# An antibody Fv against an Lrp/AsnC family regulator

A loop glutamate, held by serines and a lysine from the antibody's VH domain, is the most distinctive residue of this site. It belongs to the target, an Lrp/AsnC family transcriptional regulator from Eubacteriales, and the site extends from it across strands to a helix.

Target sequence: MEVFLEVTMQHKKYHAGFMDKMRQQPEVTSCYQVEGEYDFLVKADVTSEKELEKLERSVRKINGVCSVQPVYALQEII

Starting Fv: VH: QVQLQESGPGLVKPSETLSLTCTVSGSSLSKISIHWVRQPPGKGLEGLGVIKSSGETYYNSALMSRVTISKDNSKSQVSLKMSSLTAADTAVYYCARFLPGRNSNVWGQGTTVTVSS VL: DIQMTQSPSSLSASLGDRVTISCSASQGIRDYLNWYQQKPDGTVKLLIYYADRLQSGVPSRFSGSGSGTDYTLTISSLQPEDIATYYCQQSLLYVRTFGGGTKLEIK

Predicted complex (target, then binder):
């Protein structure tokens, strides 16, 4: 199943380390650095709720992560 | 740092519409989400809904037919409107930013609304 | 919406006691659970976020635990300044919902 995480960092100095961690996460299929309310949009593909919970916990522990907000996908348009 | 201040009428009549304003300073409304929460006298906290930085809104399902949240980015203001007021809507109304971490979880002072004839 | 059920609704304990407060969600919330303290003057302060993480500046006698639907706030040794009402809040969904509160008093 596809999941999206909105991630906010405490300070921009942590951004490079976060991007490196995302490159190492096999469940993560895309990670976008964005401007606005949050700093990163993470797209991941997970096979179970337990795998999702493990991913979310690991992301919350990354140095400089302030907030993680899971996002519901209502429909895929294309 | 983000600061929040509620304003509005202290006394309103039943069946009327409540209008409250949350004035935001220390950040642009294009970058933050604002929540509304109320607390009736002697009772607990009740979340009413949220407006995201994008302008997208989400409401407590028990109240969604009566509540509208909107914003004006240029005025740094978030509005709460609630229709069909009853005495049960008497409460302290807060706006809040719910972001964990240092100096990121911020509540306004609250504004008291009494619904009475 | 996710309903949050909190128990007990009120609690009386002696200074130095270990105090526990329970919170139950109507569905699994994957540790997206916060605890707030509201002092008698009405001010609200975040204590715990993501179930077990201590907010900066909060005394270490406060701790959180739990998983899935069931979560607990613990005060290891009750102090006079801990007179307050405590609320759990789920943060899994954009629409935050709160437990009914636990009013803590000292005997």
């Amino acid at each position: 199943m596809e999941v999206f995480l909105e991630v906010t960092m405490q300070h921009k100095k942590y951004h490079a380390g976060f991007m490196d961690k995302m490159r190492q996460q096999p469940e993560v299929t895309s990670c976008y650095q964005v401007e606005g309310e949050y700093d990163f949009l993470v797209k991941a593909d997970v096979t179970s709720e337990k795998e999702l919970e493990k991913l979310e916990r690991s992301v919350r522990k990354i140095n400089g992560v302030c907030s993680v907000q899971p996002v519901y996908a209502l429909q895929e348009i294309i | 740092q983000v600061q929040l201040q509620e304003s509005g009428p202290g006394l309103v009549k039943p069946s009327e519409t409540l209008s409250l304003t949350c004035t935001v300073s220390g950040s642009s409304l294009s970058k933050i989400s604002i929540h509304w929460v109320r607390q009736p006298p002697g009772k607990g906290l009740e979340g009413l809904g949220v407006i995201k930085s994008s302008g997208e809104t989400y409401y407590n399902s028990a109240l969604m037919s009566r509540v509208t949240i909107s914003k004006d980015n240029s005025k740094s203001q978030v509005s709460l409107k609630m229709s069909s007021l009853t005495a049960a809507d008497t409460a302290v109304y807060y706006c809040a930013r719910f972001l964990p971490g240092r100096n990121s979880n911020v509540w306004g002072q609250g504004t008291t609304v009494t619904v009475s004839s | 919406d996710i309903q949050m059920t909190q128990s007990p609704s009120s609690l009386s304990a002696s200074l130095g006691d270990r105090v526990t407060i329970s919170c139950s969600a109507s569905q699994g919330i994957r540790d997206y659970l916060n605890w707030y303290q509201q002092k008698p003057d009405g001010t609200v302060k975040l204590l715990i976020y993501y179930a077990d993480r201590l907010q900066s500046g909060v005394p270490s006698r406060f701790s959180g635990s739990g998983s899935g639907t069931d979560y607990t706030l613990t005060i290891s040794s009750l102090q006079p300044e801990d007179i307050a009402t405590y609320y759990c809040q789920q943060s899994l969904l954009y629409v935050r919902t709160f437990g009914g509160g636990t009013k803590l008093e000292i005997k």

Every statement about binding here rests on a computed assessment of a modelled interface, so neither structures nor outcomes are measured. Numbering is sequential along each chain and follows no antibody scheme. Each mutant is built from and compared with the reference, the best design so far, which at first is the starting Fv.

## The acidic patch and the neighbouring strand

Mutant 1 combines VH L99Q with VL Y94P. In the reference, VH L99 lies against target C66 and S67, while VL Y94 hydrogen-bonds to target E6 and rests on Q69. The result is a large predicted loss, with no reliable placement of the Fv. Proline may distort CDR-L3, but the effects of the two substitutions cannot be separated here.

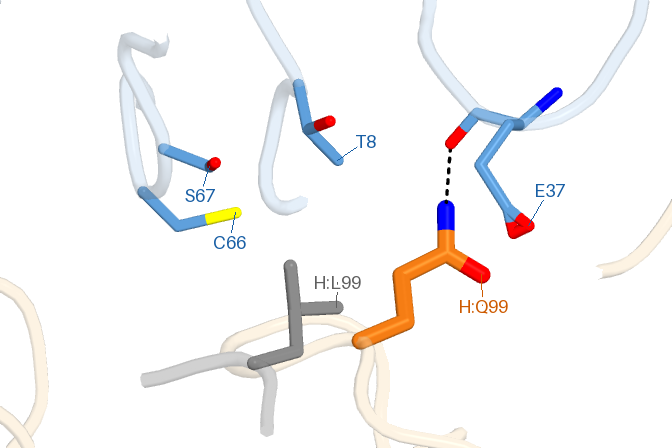
VH L99Q near target T8, E37, C66 and S67, with the old side chain gray, the new one orange and target residues blue. Each close-up shows one of several predicted models, with close polar atoms joined by dashes; some don't hold up in repeat predictions, and the text doesn't count them.

Mutant 2 carries VH S33K and VL R30T/R53G/L92Y. VH S33 hydrogen-bonds to target E37, the loop glutamate. VL R30 forms a salt bridge with target E56, VL R53 bonds to the backbone of target R60, and the VL L92 backbone bonds to target Q69. The set underperforms badly in silico. Its pose is uncertain, perhaps because both ends of the interface are disturbed at once.

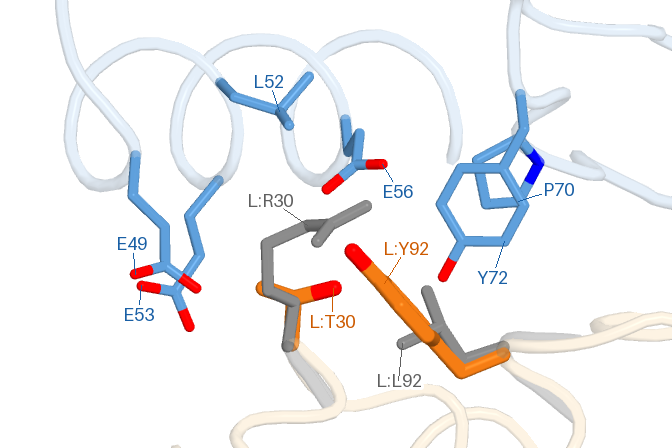
VL R30T/L92Y overlaid on the reference pose, with target E49, L52, E53, E56, P70 and Y72.

In mutant 3, VH K31R/K52R/S53K accompanies VL Y32W. VH K31 only grazes the target loop, VH K52 forms salt bridges with target E6 and E37, and VH S53 hydrogen-bonds to E37. VL Y32 bonds to target E56 and R60 and leans on P70. These changes are expected to hurt severely, and no dependable complex emerges. Positive charge suits an acidic patch in principle, but the larger side chains may not fit.

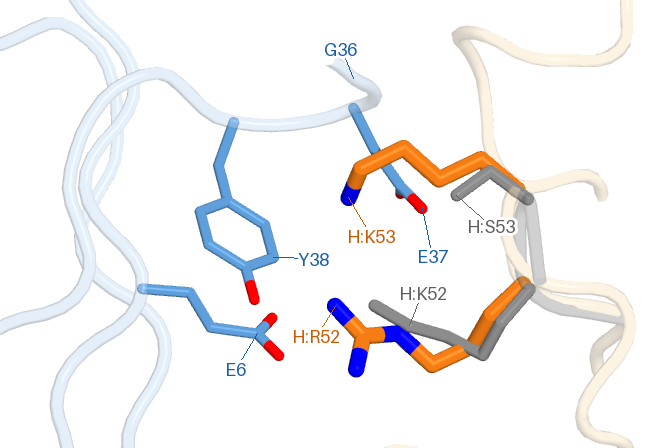
VH K52R/S53K overlaid on the reference pose, with target E6, G36, E37 and Y38.

Mutant 4 joins VH K52Q to VL Q55A/L93Q/Y94P. VH K52 and VL Y94 both reach target E6, VL L93 rests on target Y72, and VL Q55 has no lasting contact. A large predicted loss follows, and the pose is unresolved. Glutamine cannot form the lysine's salt bridges and proline has no hydroxyl, so leaving E6 without these partners is a plausible cause.

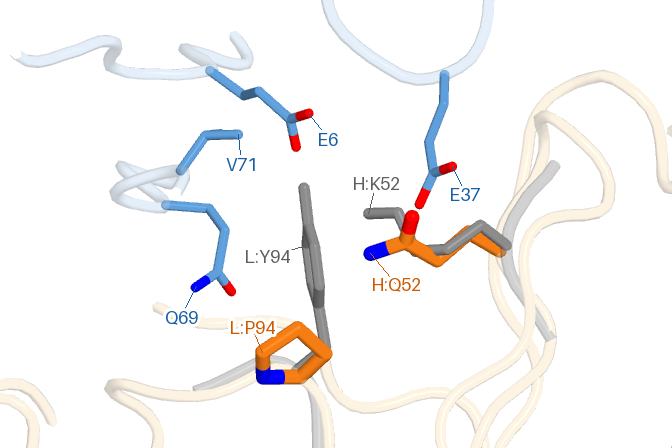
VH K52Q and VL Y94P overlaid on the reference pose, with target E6, E37, Q69 and V71.

Mutant 5 pairs VH K52Y, at the lysine between target E6 and E37, with VL R96D, at an arginine that hydrogen-bonds to target Q69. In silico it falls far below the reference. No new contacts can be trusted, but removing two positive charges and adding a negative one probably suits this acidic surface poorly.

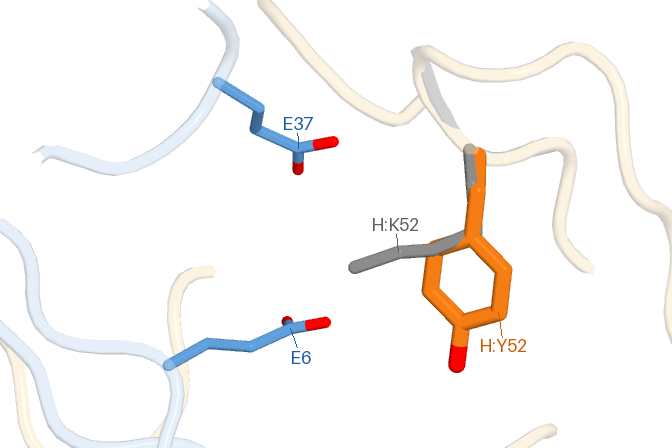
VH K52Y overlaid on the reference pose, with target E6 and E37.

## The helix face and the glutamate loop

Mutant 6 is VL R30S/Y32L/S91D/Y94M. VL R30 lies along target L52, E53 and E56, and VL Y32 bonds to the same helix. VL S91 skims target Q69, on which VL Y94 rests. The predicted loss is large, and the Fv finds no convincing position. The shorter side chains at VL 30 and 32 likely give up much of the hold on the helix.

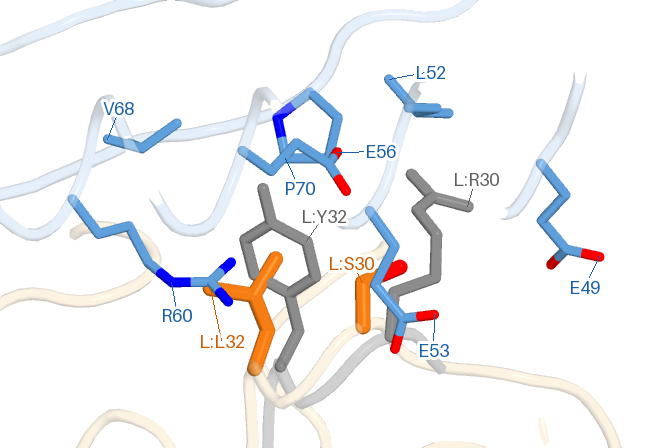
VL R30S/Y32L overlaid on the reference pose, with target E49, L52, E53, E56, R60, V68 and P70.

Mutant 7 makes VH L99I, beside target C66 and S67, and VL Y32F, at the tyrosine bonded to target E56 and R60. The pair is expected to hurt greatly and yields no reliable pose. The missing tyrosine hydroxyl is a likely cause, although isoleucine's branching near the backbone could also disturb CDR-H3.

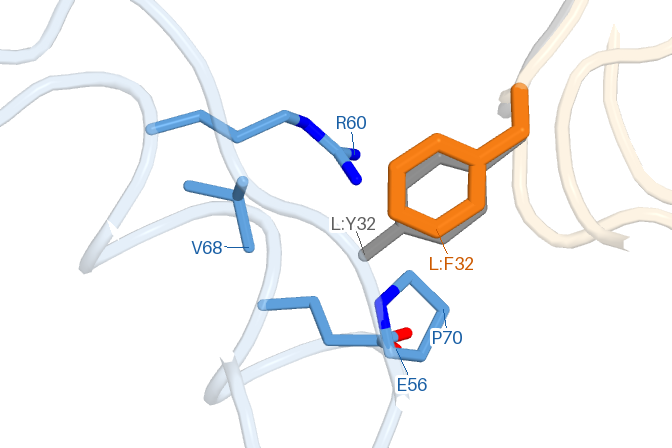
VL Y32F overlaid on the reference pose, with target E56, R60, V68 and P70.

Mutant 8 brings together VH S33G/S53R and VL R53Y/L92I. Both VH serines hydrogen-bond to target E37, while VL R53 engages target R60 and the VL L92 backbone meets target Q69. This mutant underperforms by a wide margin in silico. Its geometry is unsettled, so the loss of both hydroxyls around E37 is only a possible explanation.

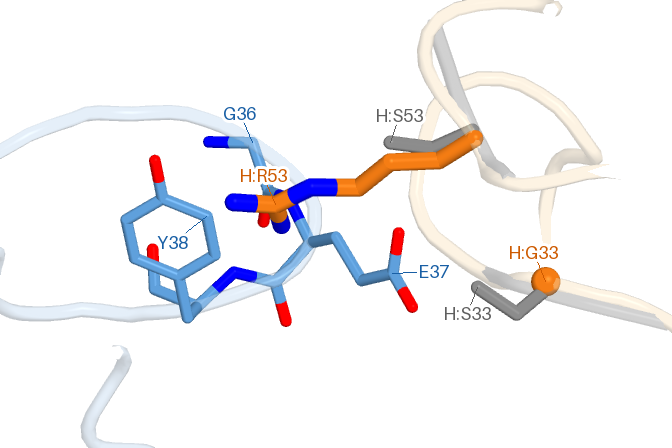
VH S33G/S53R overlaid on the reference pose, with target G36, E37 and Y38.

## The strand around target Q69 and its flanks

Mutant 9 has VH S30N and VL Y50L. VH S30 merely brushes target E37, whereas VL Y50 lies against target R60 and hydrogen-bonds to the backbone of V68. The outcome is a large predicted loss without a credible pose. Leucine may be too small to replace an aromatic face against the arginine.

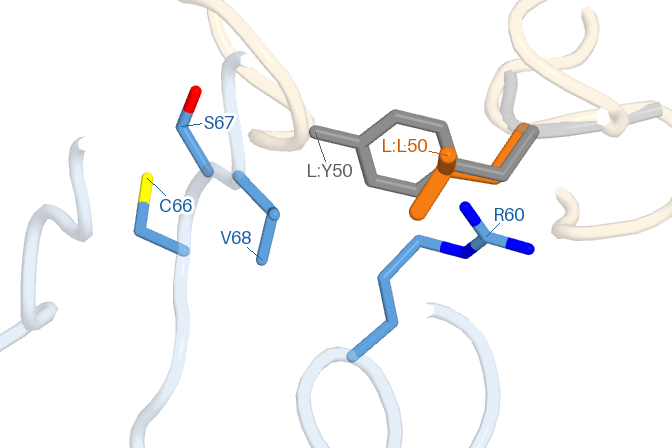
VL Y50L overlaid on the reference pose, with target R60, C66, S67 and V68.

Mutant 10 is VL D31E/Y94N. VL D31 forms a salt bridge with target R57 but also sits near the like-charged E53, and VL Y94 spans target E6 and Q69. Together the substitutions are expected to hurt substantially, and the binding mode is unclear. A longer acid might worsen the repulsion, and asparagine might cover Q69 poorly.

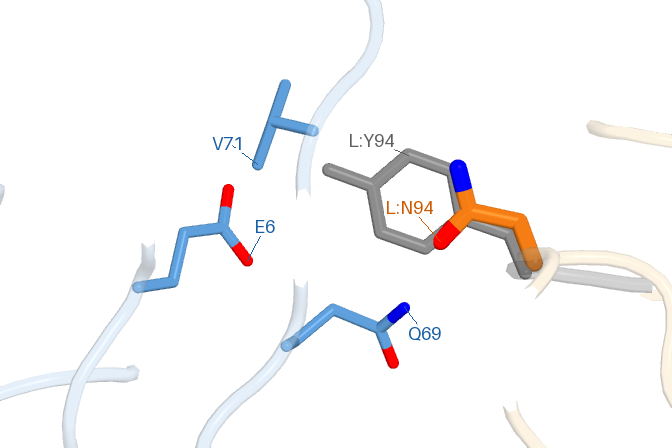
VL Y94N overlaid on the reference pose, with target E6, Q69 and V71.

Mutant 11 combines VH K31T/S33R/K52Y with VL R53A. The original VH residues surround target E37, with S33 and K52 bonding to it, and VL R53 contacts target R60. Predicted binding drops steeply, with no well-defined complex. An arginine at VH 33 apparently cannot make up for what is removed, and it may crowd the loop.

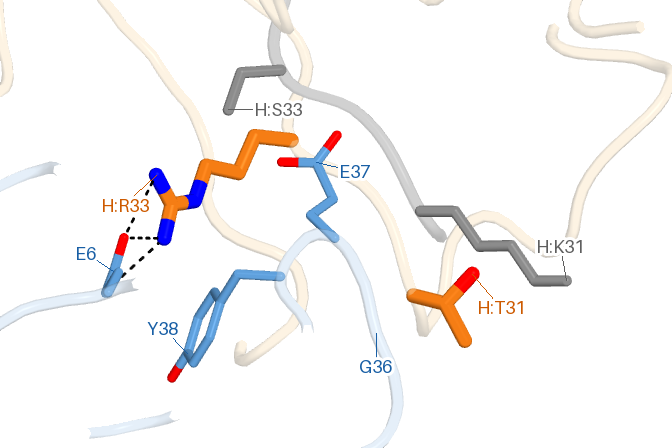
VH K31T/S33R with target E6, G36, E37 and Y38.

Mutant 12, VL L92N/R96E, changes residues that hydrogen-bond to target Q69, the leucine through its backbone. It underperforms heavily in silico and cannot be placed with confidence. As in mutant 5, an acid replaces VL R96, which suggests that charge reversal is unfavorable there, though neither mutant tests it alone.

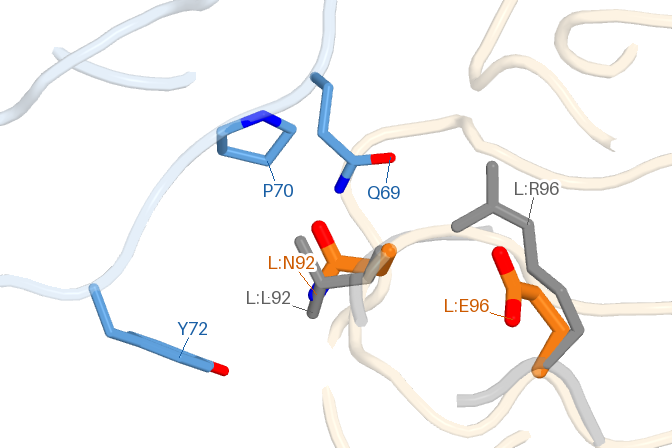
VL L92N/R96E overlaid on the reference pose, with target Q69, P70 and Y72.

## The surface between target R60 and V68

Mutant 13 pairs VH S53K, at a serine bonded to target E37, with VL Y50F, at the tyrosine touching target R60 and the V68 backbone. The predicted loss is large. VH K53 only skirts target residues E35 to Y38, while VL F50 lies against R60 and V65 to V68 without the hydrogen bond. VH L99 also loses its packing, and VL D31 its salt bridge. The lysine seems unable to take the serine's close position at E37, which may loosen the wider interface.

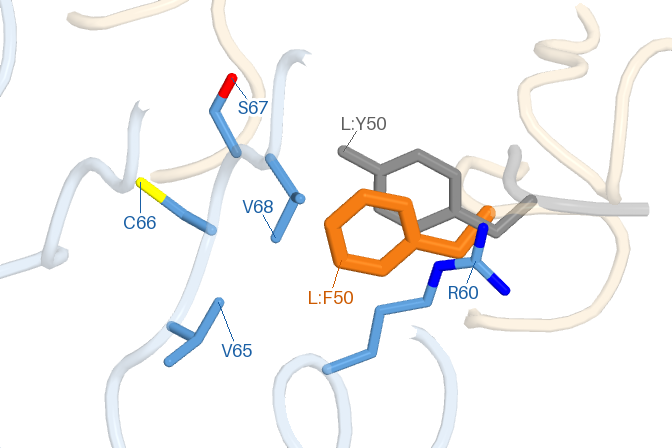
VL Y50F with target R60, V65, C66, S67 and V68.

Mutant 14 is VH K52R/L99Q, replacing the lysine paired with target E6 and E37 and the leucine on target C66 and S67. It brings a predicted gain and becomes the reference. VH R52 keeps the salt bridges, VH Q99 rests on C66 and hydrogen-bonds to S67, and VL Y50 now reaches S67 too. Arginine may span the glutamates more easily, and an amide may suit the polar serine. Both substitutions occur in earlier losses (mutants 1 and 3), which points to their companions there as the likely problem.

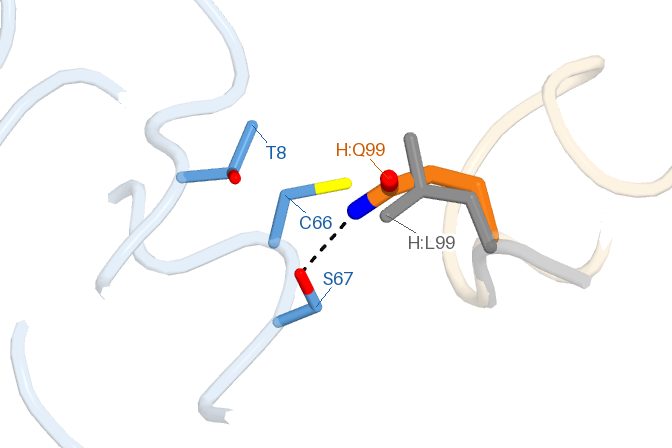
VH L99Q with target T8, C66 and S67.

Mutant 15 adds VH S53G and VL Y50W. VH S53 holds target E37 by side chain and backbone, and VL Y50 contacts target R60, S67 and the V68 backbone. The mutant outperforms the reference in silico, so both substitutions carry forward. VH G53 retains the backbone bond to E37, and VL W50 spreads over R60, C66, S67 and V68. The broader ring may outweigh the lost hydroxyl bonds and the S67 contacts that VH Q99 and P100 give up, though glycine may also ease the fit at E37.

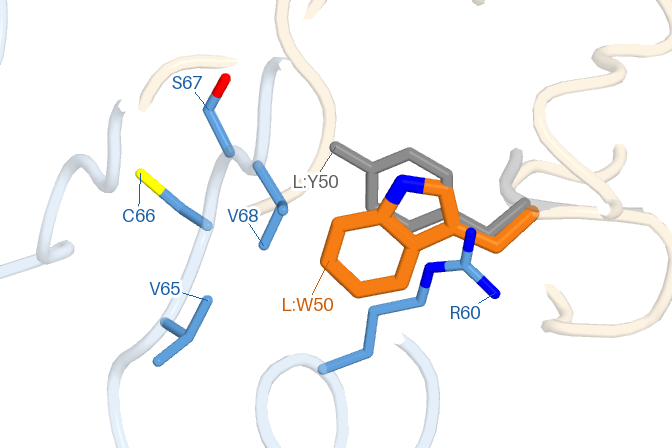
VL Y50W with target R60, V65, C66, S67 and V68.

## The VL loops and the rim

Mutant 16 consists of VH S30T, on the fringe of target G36 and E37, and VL Y94L, at the tyrosine touching target E6 and Q69. Predicted binding is essentially unchanged, and the reference stays. VL L94 still covers Q69 but has no bond to E6, VH T30 remains marginal, and VL W50 slips off target V68. The tyrosine's bond to E6 thus looks dispensable in this background.

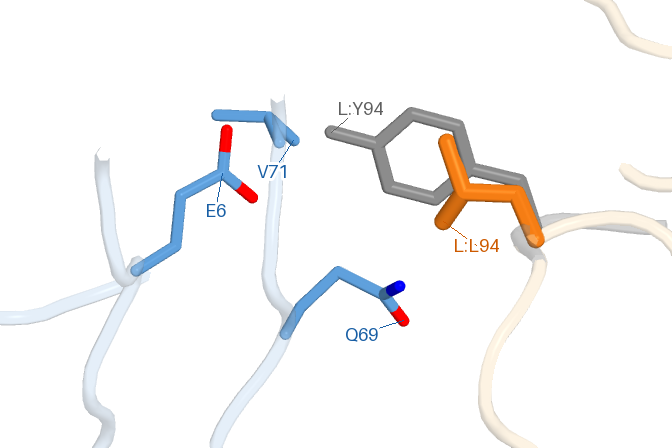
VL Y94L with target E6, Q69 and V71.

Mutant 17 is VL Y32F/S91P. In the reference, VL Y32 bonds to target E56 and lies against E56, R60 and P70, while VL S91 hardly reaches target Q69. The pair is expected to hurt badly and is not kept. The Fv adopts a different pose, with VL F32 against target Y32, V34 and L41, and VL P91 grazing target E35. Together with mutant 7, this suggests that the hydroxyl helps set the orientation, although proline could also reshape CDR-L3.

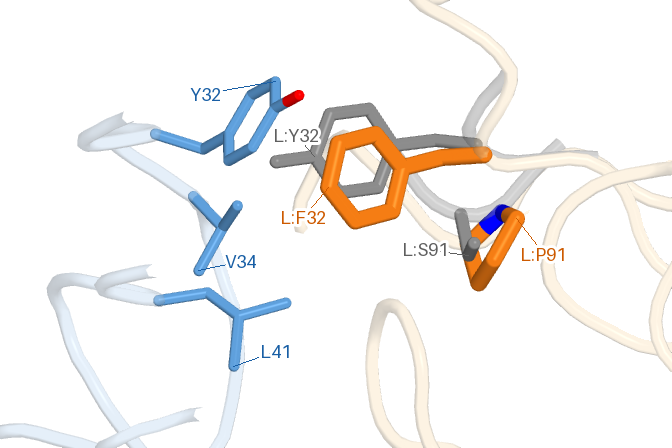
VL Y32F/S91P in superposed binders, with target Y32, V34 and L41.

Mutant 18 carries VH S30T/S104G and VL Q55Y/V95L. VH S30 lightly brushes target G36 and E37, and the others make no persistent contact. The set gives a predicted gain and becomes the reference. The new residues engage the target no more than the old ones, so their own contacts do not explain the result. Elsewhere, VH P100 meets target C66, VL R30 gains a salt bridge with target E49, and VL W50 leaves target V68. An indirect adjustment of the loops is possible, but no single substitution can be credited.

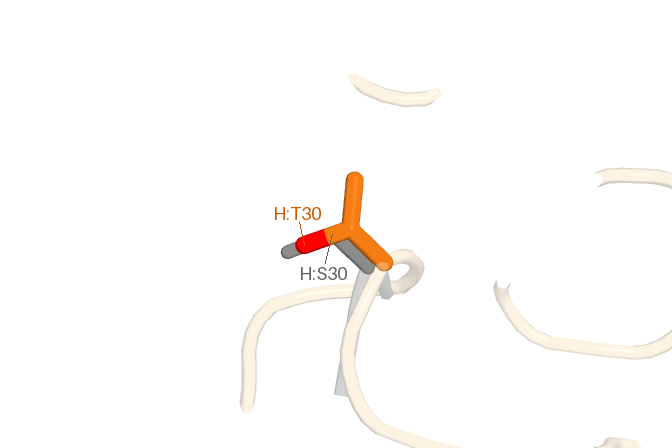
VH S30T, with no target residue near enough to be drawn.

## The whole interface

Mutant 18 is the best design overall and far outperforms the starting Fv in silico. It carries VH S30T/K52R/S53G/L99Q/S104G and VL Y50W/Q55Y/V95L.

Final Fv: VH: QVQLQESGPGLVKPSETLSLTCTVSGSSLTKISIHWVRQPPGKGLEGLGVIRGSGETYYNSALMSRVTISKDNSKSQVSLKMSSLTAADTAVYYCARFQPGRNGNVWGQGTTVTVSS VL: DIQMTQSPSSLSASLGDRVTISCSASQGIRDYLNWYQQKPDGTVKLLIYWADRLYSGVPSRFSGSGSGTDYTLTISSLQPEDIATYYCQQSLLYLRTFGGGTKLEIK

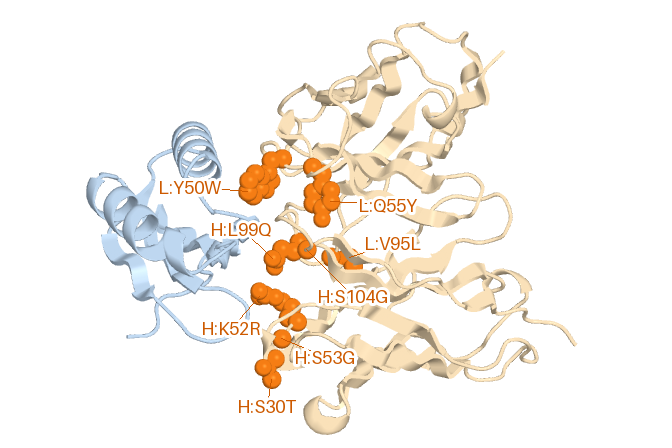
The final complex, with the target pale blue, the Fv pale orange and side chains that differ from the start as orange spheres.

At the target's acidic patch, the predictions favor a positive residue at VH 52, arginine in the best design, bridging E6 and E37. Small residues at VH 33 and 53 accompany it and bond to E37 through their backbones. On the helix, they favor VL Y32 with its hydroxyl toward target E56 and R60, and VL R30 paired with target E49 and E56.

Between these regions, the favored design lays a broad aromatic, VL W50, over target R60 and V65 to S67, with VL R53 bonded to the R60 backbone. VH Q99 and P100 cover target C66, and the backbones of VH G101 and R102 bond to target C66 and Q10, respectively. Target Q69 is held by VL R96, the VL L92 backbone and a packing side chain at VL 94, where tyrosine or leucine appears to serve.

The predictions disfavor long basic residues at VH 33 or 53, neutral replacements at VH 52, acids at VL 96, prolines at VL 91 or 94, and replacing VL Y32. Each of these appears only alongside other substitutions, so they are patterns in predicted binding whose individual costs remain unknown.